# Fitting an antibody to the loops of cytochrome c2

How does a binder grip a surface that mixes opposite charges, exposed backbone and small nonpolar patches? Burying a polar group strips it of water, so close packing must come with replacement partners. Our site, on cytochrome c2 from Roseospirillum parvum, poses this problem across several loops and the edges of helices.

Target sequence: MMVTATLIVGTLATVAPVSTSGALAQDAARGARLAAEHCARCHYLTPELGNSDIGPGLVGVTNRPPGSGAAGPGPANDSYPYGEDFKQAMALNPWQWTGQTLDAYIRDPTLFLRQRLGRKEARSKMTYKIPDPGDRADIIEFLRQLR

Starting antibody Fv: VH: QVQLVQSGAEVKKPGSSVKVSCKASGGTFSSSVFGWVRQAPGQGLEWVGSVDATFGNKNYARKFQGRVTITADKSSNIAYMELTSLRFEDTAVYYCARLDRRRLPDGQIPHTNVMDVWGQGTTVTVSS VL: QSALTQPPSASGSPGQSVTISCTGTYNDNGLFIFVSWYQQHAGKVPKLMIFEDSERPSGVPDRFSGSKSGNTASLTVSGLQAEDEADYYCSSLDFITYKYVFGGGTKLTVL

The two are predicted to dock like this:
Amino acid sequence: MMVTATLIVGTLATVAPVSTSGALAQDAARGARLAAEHCARCHYLTPELGNSDIGPGLVGVTNRPPGSGAAGPGPANDSYPYGEDFKQAMALNPWQWTGQTLDAYIRDPTLFLRQRLGRKEARSKMTYKIPDPGDRADIIEFLRQLR
Amino acid sequence: QVQLVQSGAEVKKPGSSVKVSCKASGGTFSSSVFGWVRQAPGQGLEWVGSVDATFGNKNYARKFQGRVTITADKSSNIAYMELTSLRFEDTAVYYCARLDRRRLPDGQIPHTNVMDVWGQGTTVTVSS
Amino acid sequence: QSALTQPPSASGSPGQSVTISCTGTYNDNGLFIFVSWYQQHAGKVPKLMIFEDSERPSGVPDRFSGSKSGNTASLTVSGLQAEDEADYYCSSLDFITYKYVFGGGTKLTVL
Repeated sequence: MMVTATLIVGTLATVAPVSTSGALAQDAARGARLAAEHCARCHYLTPELGNSDIGPGLVGVTNRPPGSGAAGPGPANDSYPYGEDFKQAMALNPWQWTGQTLDAYIRDPTLFLRQRLGRKEARSKMTYKIPDPGDRADIIEFLRQLR
Repeated sequence: QVQLVQSGAEVKKPGSSVKVSCKASGGTFSSSVFGWVRQAPGQGLEWVGSVDATFGNKNYARKFQGRVTITADKSSNIAYMELTSLRFEDTAVYYCARLDRRRLPDGQIPHTNVMDVWGQGTTVTVSS
Repeated sequence: QSALTQPPSASGSPGQSVTISCTGTYNDNGLFIFVSWYQQHAGKVPKLMIFEDSERPSGVPDRFSGSKSGNTASLTVSGLQAEDEADYYCSSLDFITYKYVFGGGTKLTVL
């Protein structure tokens, strides 16, 4: 059943983003434009370019361990120089990149690391935040397809 | 302040090669991206390719793929563009340019996609 | 053919405002996100005038302004002066492939 405006009305404490169901959910094409605007300043998005000295390449990011670099030029795998708090968070409370963890990370990377470490002074090298949940969903769908 | 000084004019025969140099001074070479743009007489600007000097990542316009090699030599602070199998239509002024890598207030260093510092240009003439 | 289309020429009298357009030829996932504008006087090297659609580098007069709406970016030169006579190029980067494109250029004549 199409969840039109009627379902948005229904059960609502947490259902504000109903715009996400079915054919209306994540849009990889819009995600690509958003990634170009927000991610590409620091992250290469094409396999030929590999990694930047500012940030790891994002090609294949959803299929590799957090804390690794992309294939291609520059440090790959465990040799890419992530920040110390990122590395400590992975050592102490490891995770995988899922829709949920990517959503939390790109919303506020420093808060993500603080929560995993239980330390207020923790900092991410990536300080850029993407506050809009629809933008994050589209970016994440693009990243899933970026191979 | 970053300055880019290019090698001098070249006259070449069809089928030969040219290697243009671009020496950077007044800035950090090894963390920079250098682009090459050409302009044929009476024509517009045309991007040839670029190199990220940090890891040697290269990116070429499809038109030049297979004929161009762009490199960066960190020890001398010189970027190079070599174009092979020259044709008459390769006659142009070849510019090098640095891509802006300004650090944002939040400590990020963005790739801003703009060529903020340009070399003086190198005229390459292909004639028999 | 360039993916960015500019009129081949534009003109105005001293003191007037002139607007130069730059239109993307198709809707592409990343190509027309951030537009830059370059000024080139005859026989001189190009100079960056506008980046990220509307930002001016230090040293560029505020009578040069940029904007973008939909698939069209605009460079506006207000208070036109004789030294503004030059060629103007828009440019964009495809942030997915990191390949640049330039518009065909607009020759601005000051009458």

Nothing here is measured: all structures and effects on binding are predictions from a model. Binder residues carry HC (heavy chain) or LC (light chain), numbered sequentially along each chain; unlabelled residues are the target's. Each trial is compared with the baseline, the best design so far.

## Trial 1: HC D52N, F55W, R101S and I109E

Against the starting design, this variant is predicted to be far worse. In the baseline, HC Asp52 hydrogen-bonds to Tyr44, HC Phe55 packs against Asn51 to Asp53, Gly74 and Pro75, and HC Arg101 forms a salt bridge with Asp53. HC Ile109 only grazes the target. The variant has no reliable pose, and we cannot apportion blame among four mutations.

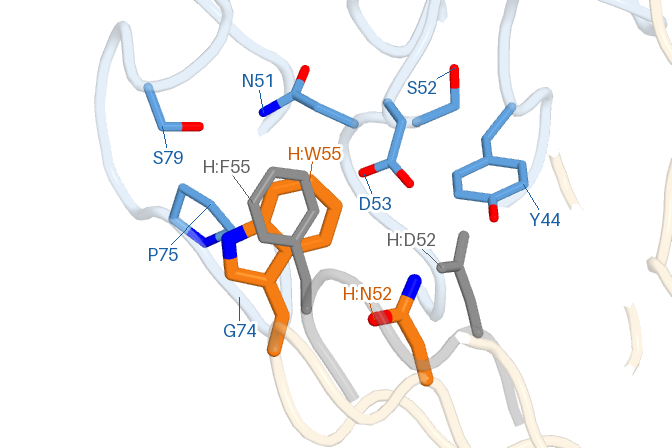
HC F55W and D52N near Tyr44, Asn51 and Asp53, with old side chains gray, new ones orange and target residues blue. In every panel, a dashed line is a polar contact in that particular model; the description keeps to bonds found in a majority of the models.

## Trial 2: HC R101D

When HC R101D is introduced alone, predicted binding declines sharply, again without a trustworthy pose. A carboxylate replaces the positive partner of Asp53, so attraction plausibly turns into repulsion.

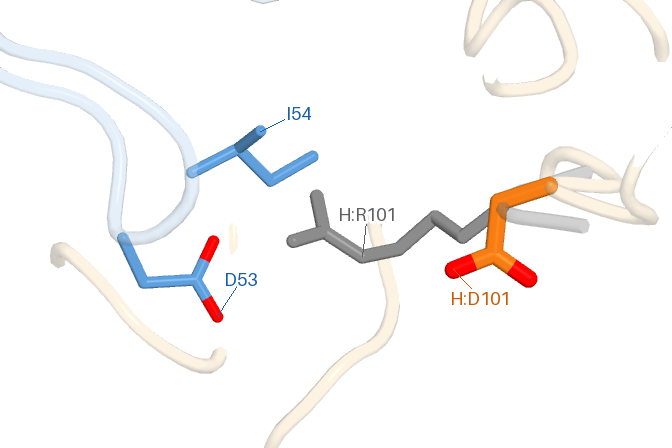
HC R101D beside Asp53 and Ile54, with the variant laid onto the earlier pose.

## Trial 3: HC N57G and H111R

With these mutations in the sequence, predicted affinity is much higher, and the variant becomes the baseline. HC Gly57 gives up the asparagine's hydrogen bonds to the backbone of Leu49 and Asn51. HC Arg111 merely brushes Arg41, whereas the histidine engaged Arg41, Tyr44 and Ser52.

Elsewhere, HC Ser31 bonds to Asp53, HC Asp52 packs against Tyr44, and HC Arg101 trades its salt bridge for a bond to the Arg41 backbone. These contacts do not readily explain so large a gain.

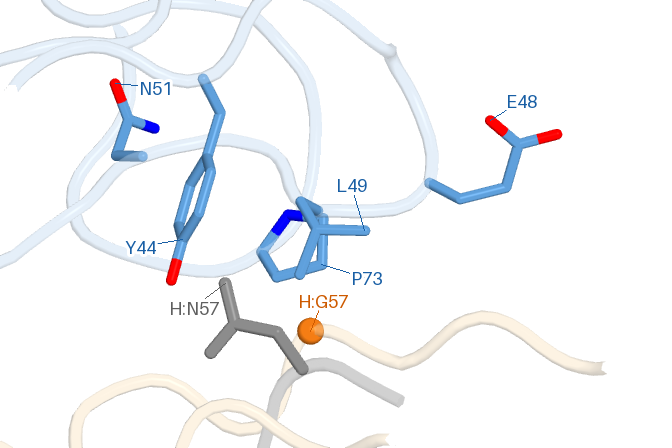
HC N57G near Leu49, Asn51 and Pro73.

## Trial 4: HC F55W, I109T and N113F, with LC L31Y

This variant is modelled to bind more tightly and becomes the baseline. HC Trp55 keeps the phenylalanine's contacts and adds Pro73 and Tyr80. HC Phe113 packs against Ala40 and Arg41, and LC Tyr31 against Arg33, where neither predecessor made steady contact. HC Thr109 loses the isoleucine's packing against Arg41 and Tyr128, while the HC Arg101 salt bridge returns.

Broader aromatic coverage is a reasonable explanation, although no mutation is isolated. Note that HC F55W also appeared in trial 1: a group's outcome need not describe each member.

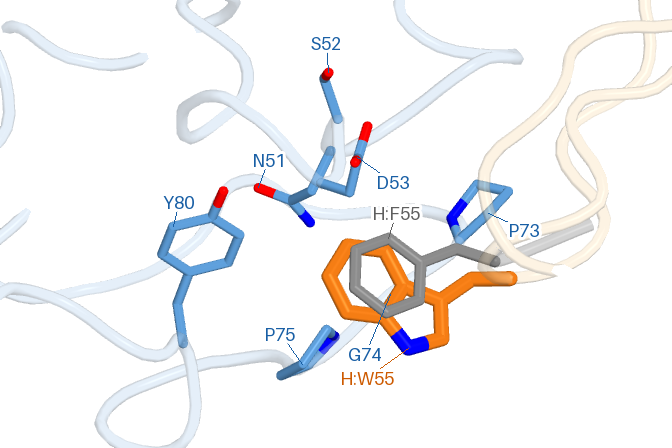
HC F55W among Asn51 to Asp53, Pro73 to Pro75 and Tyr80.

## Trial 5: HC D52M and F113M

This pair greatly weakens the predicted interaction, leaving no dependable pose. Methionine cannot reproduce the carboxylate's hydrogen bond from HC Asp52 to Tyr44, or the flat face HC Phe113 offers Ala40 and Arg41. Either loss may outweigh removing a negative charge near Asp53.

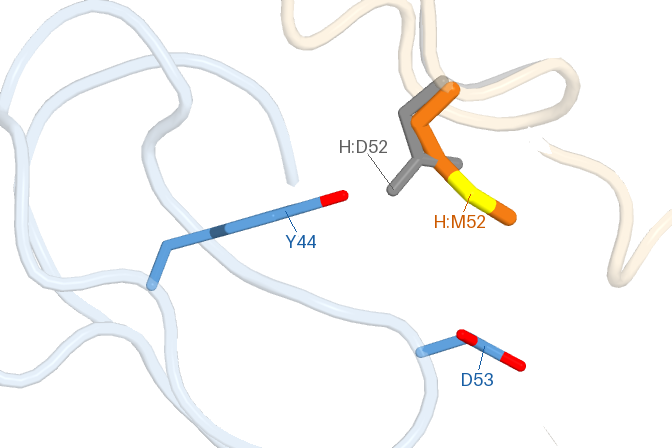
HC D52M near Tyr44 and Asp53, with the variant laid onto the earlier pose.

## Trial 6: HC V33L, R101K and R111A, with LC I96V

Compared with the baseline, the prediction is worse. HC Arg111, which in this baseline hydrogen-bonds to Arg41, Tyr44 and Ser52, becomes an alanine without steady contact. HC Lys101 preserves the Asp53 salt bridge but loses packing against Ile54. LC Val96 loses Phe142, and HC Leu33, like the valine, hardly reaches Tyr44. The lost HC Arg111 network is a likely contributor, though not a proven one.

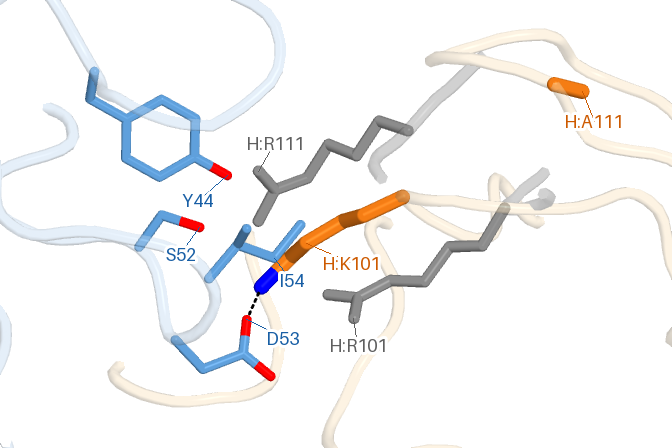
HC R111A and R101K near Tyr44 and Ser52 to Ile54, with the old binder laid onto the new pose.

## Trial 7: HC P110V

When HC P110V enters the baseline, predicted binding improves, so we keep it. Proline packed against Arg41; valine reaches Cys42 as well. HC Gln108 also gains Cys42 and a bond to the Thr127 backbone, although HC Arg111 loses some contacts. Replacing the rigid ring with a branched side chain may let this loop settle more closely.

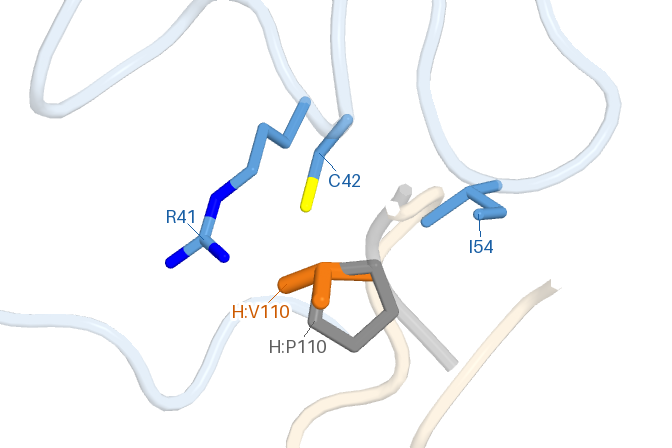
HC P110V beside Arg41, Cys42 and Ile54.

## Trial 8: HC G56N

With HC G56N in place, expected affinity is essentially unchanged, and the baseline stands. Glycine only skims Pro73, and asparagine finds no steady partner, suggesting that this position contributes little directly.

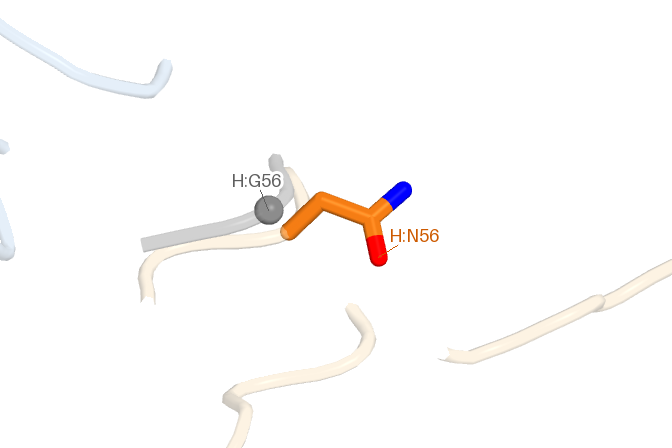
HC G56N, with no target residue close enough to draw.

## Trial 9: HC S31K, N59D and R101L, with LC F34L

This variant is predicted to bind more loosely. HC Leu101 cannot form the Asp53 salt bridge and scarcely meets Ile54, while LC Leu34 loses most of the phenylalanine's contact with Arg41. HC Asp59 remains marginal at Leu49. HC Lys31 now packs against Asp53, but a nearby positive charge apparently does not make up for the losses.

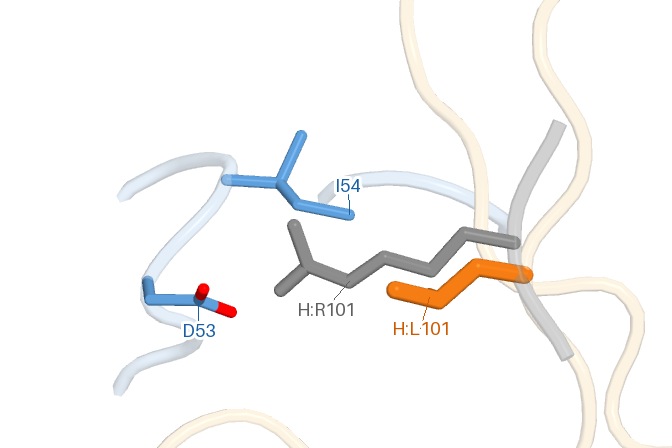
HC R101L beside Asp53 and Ile54.

## Trial 10: HC W55K and T109Y

These mutations substantially weaken the modelled interaction. HC Lys55 only brushes Asn51, Asn77 and Ser79, abandoning the tryptophan's broad footprint. HC Tyr109 packs against Ile54, which threonine grazed, but HC Gln108 and HC Val110 lose Cys42. A slender, charged chain probably substitutes poorly for a wide ring, though the tyrosine may also disturb its neighbours.

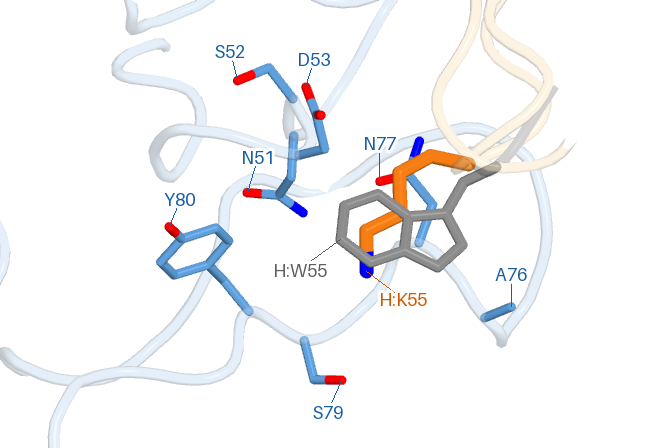
HC W55K near Asn51, Asp53, Asn77 and Tyr80.

## Trial 11: HC S31E

Set against the baseline, HC S31E is predicted to be about equivalent and is not kept. Serine barely reached Asp53; glutamate puts a like charge near it. Unlike HC position 101, this peripheral position tolerates an acid, perhaps because water screens the repulsion.

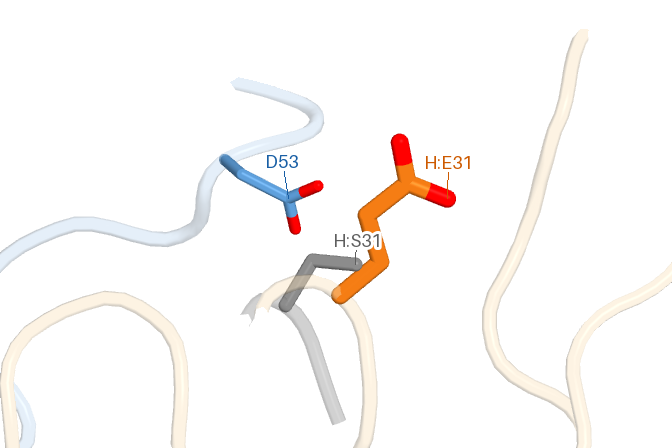
HC S31E near Asp53.

## Trial 12: HC W55H and G57W

When these two are introduced, computed binding declines steeply. HC His55 retains packing only against Asn51 and adds a hydrogen bond to Asp78. HC Trp57 makes contacts that glycine could not, packing against Leu49, Gly50 and Pro73 and bonding to the Asn51 backbone. HC Arg111, however, loses the salt bridge it makes with Asp53 in this baseline. Bulk at HC position 57 seems either not to compensate or to be disruptive itself.

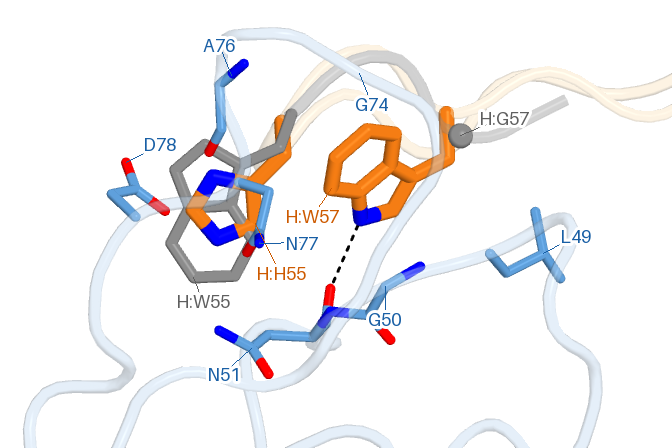
HC W55H and G57W near Leu49, Asn51, Gly74 and Asp78.

## Trial 13: HC F113Y

With HC F113Y, predicted affinity stays about level, so phenylalanine remains. It packs against Arg41 and Tyr44, whereas tyrosine touches them only lightly. The added hydroxyl appears tolerated but finds no partner on the target.

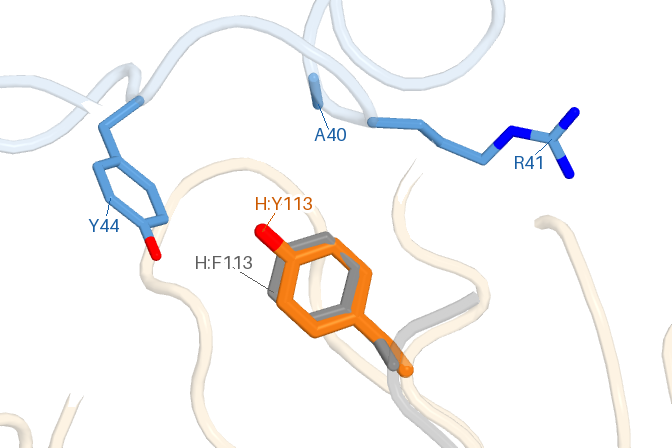
HC F113Y near Ala40, Arg41 and Tyr44.

## Trial 14: LC Y98V

This variant is expected to bind about as before and is not adopted. LC Tyr98 bonds to the backbone of Ala40, His43 and Leu45 and packs against Tyr44 to Thr46 and Leu49; valine keeps only Leu49. New packing by HC Phe113 on Ala40 and LC Ile96 on Leu45 may compensate. A residue rich in contacts is not necessarily indispensable.

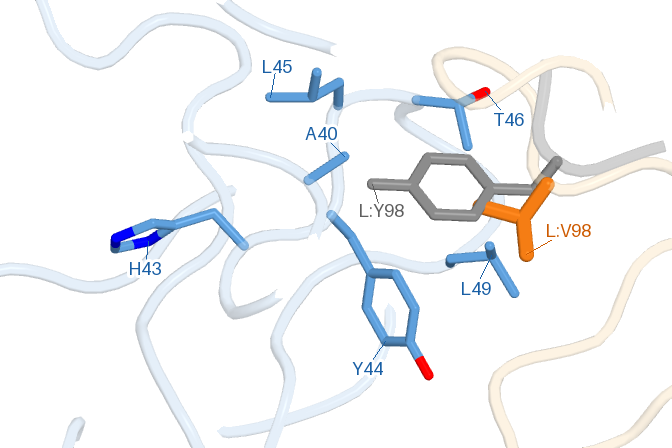
LC Y98V near Ala40, His43 to Thr46 and Leu49.

## Trial 15: HC W55F and R111P

This pair strongly weakens the predicted interaction. HC Phe55 loses Asp53, Pro73 and Tyr80. HC Pro111 packs against Ile54 but forfeits the arginine's links to Arg41, Ser52 and Asp53. Proline has neither a positive charge nor a backbone NH, and it may reshape the loop, since HC Gln108 also loses contacts. The two effects cannot be separated.

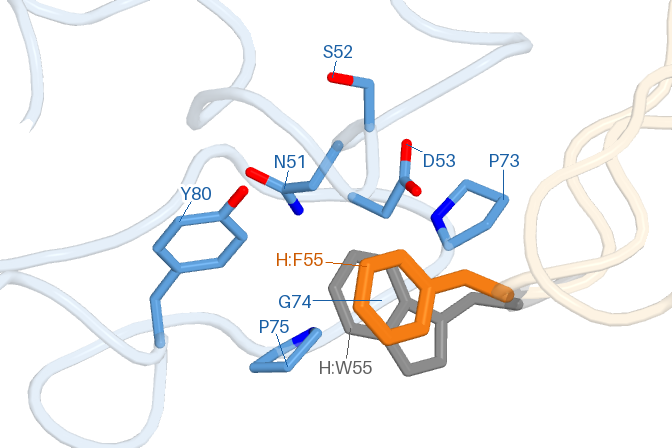
HC W55F among Asn51 to Asp53, Pro73 to Pro75 and Tyr80.

## The resulting design

The best design is the baseline from trial 7, carrying HC F55W, N57G, I109T, P110V, H111R and N113F, plus LC L31Y. It is predicted to bind far better than the start, with a confidently modelled interface.

Final sequence: VH: QVQLVQSGAEVKKPGSSVKVSCKASGGTFSSSVFGWVRQAPGQGLEWVGSVDATWGGKNYARKFQGRVTITADKSSNIAYMELTSLRFEDTAVYYCARLDRRRLPDGQTVRTFVMDVWGQGTTVTVSS VL: QSALTQPPSASGSPGQSVTISCTGTYNDNGYFIFVSWYQQHAGKVPKLMIFEDSERPSGVPDRFSGSKSGNTASLTVSGLQAEDEADYYCSSLDFITYKYVFGGGTKLTVL

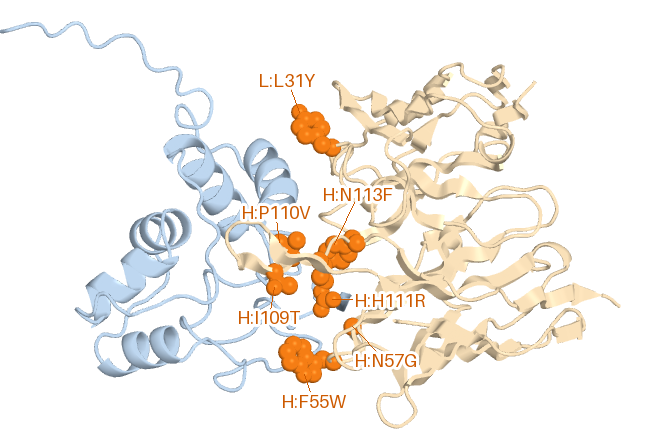
The final complex, with the target pale blue, the binder pale orange and side chains that differ from the start shown as orange spheres.

## What this target wants

The predictions favor positive partners for Asp53, supplied by HC Arg101 and HC Arg111, and a hydrogen-bond partner for Tyr44, supplied by HC Asp52. They favor a broad aromatic, HC Trp55, spanning the Asn51 and Pro73 loops, with glycine nearby at HC position 57. Arg41 is surrounded by packing from HC Val110, HC Phe113 and LC Phe34, and paired with LC Glu52. Of these preferences, only those at HC positions 101 and 110 are supported by single mutations.

The predictions argue against an acid at HC position 101 and, less directly, against shrinking HC Trp55 or removing the polar groups of HC Asp52 and HC Arg111. HC positions 31, 56 and 113 and LC position 98 each tolerate the single substitution tried, without predicted gain.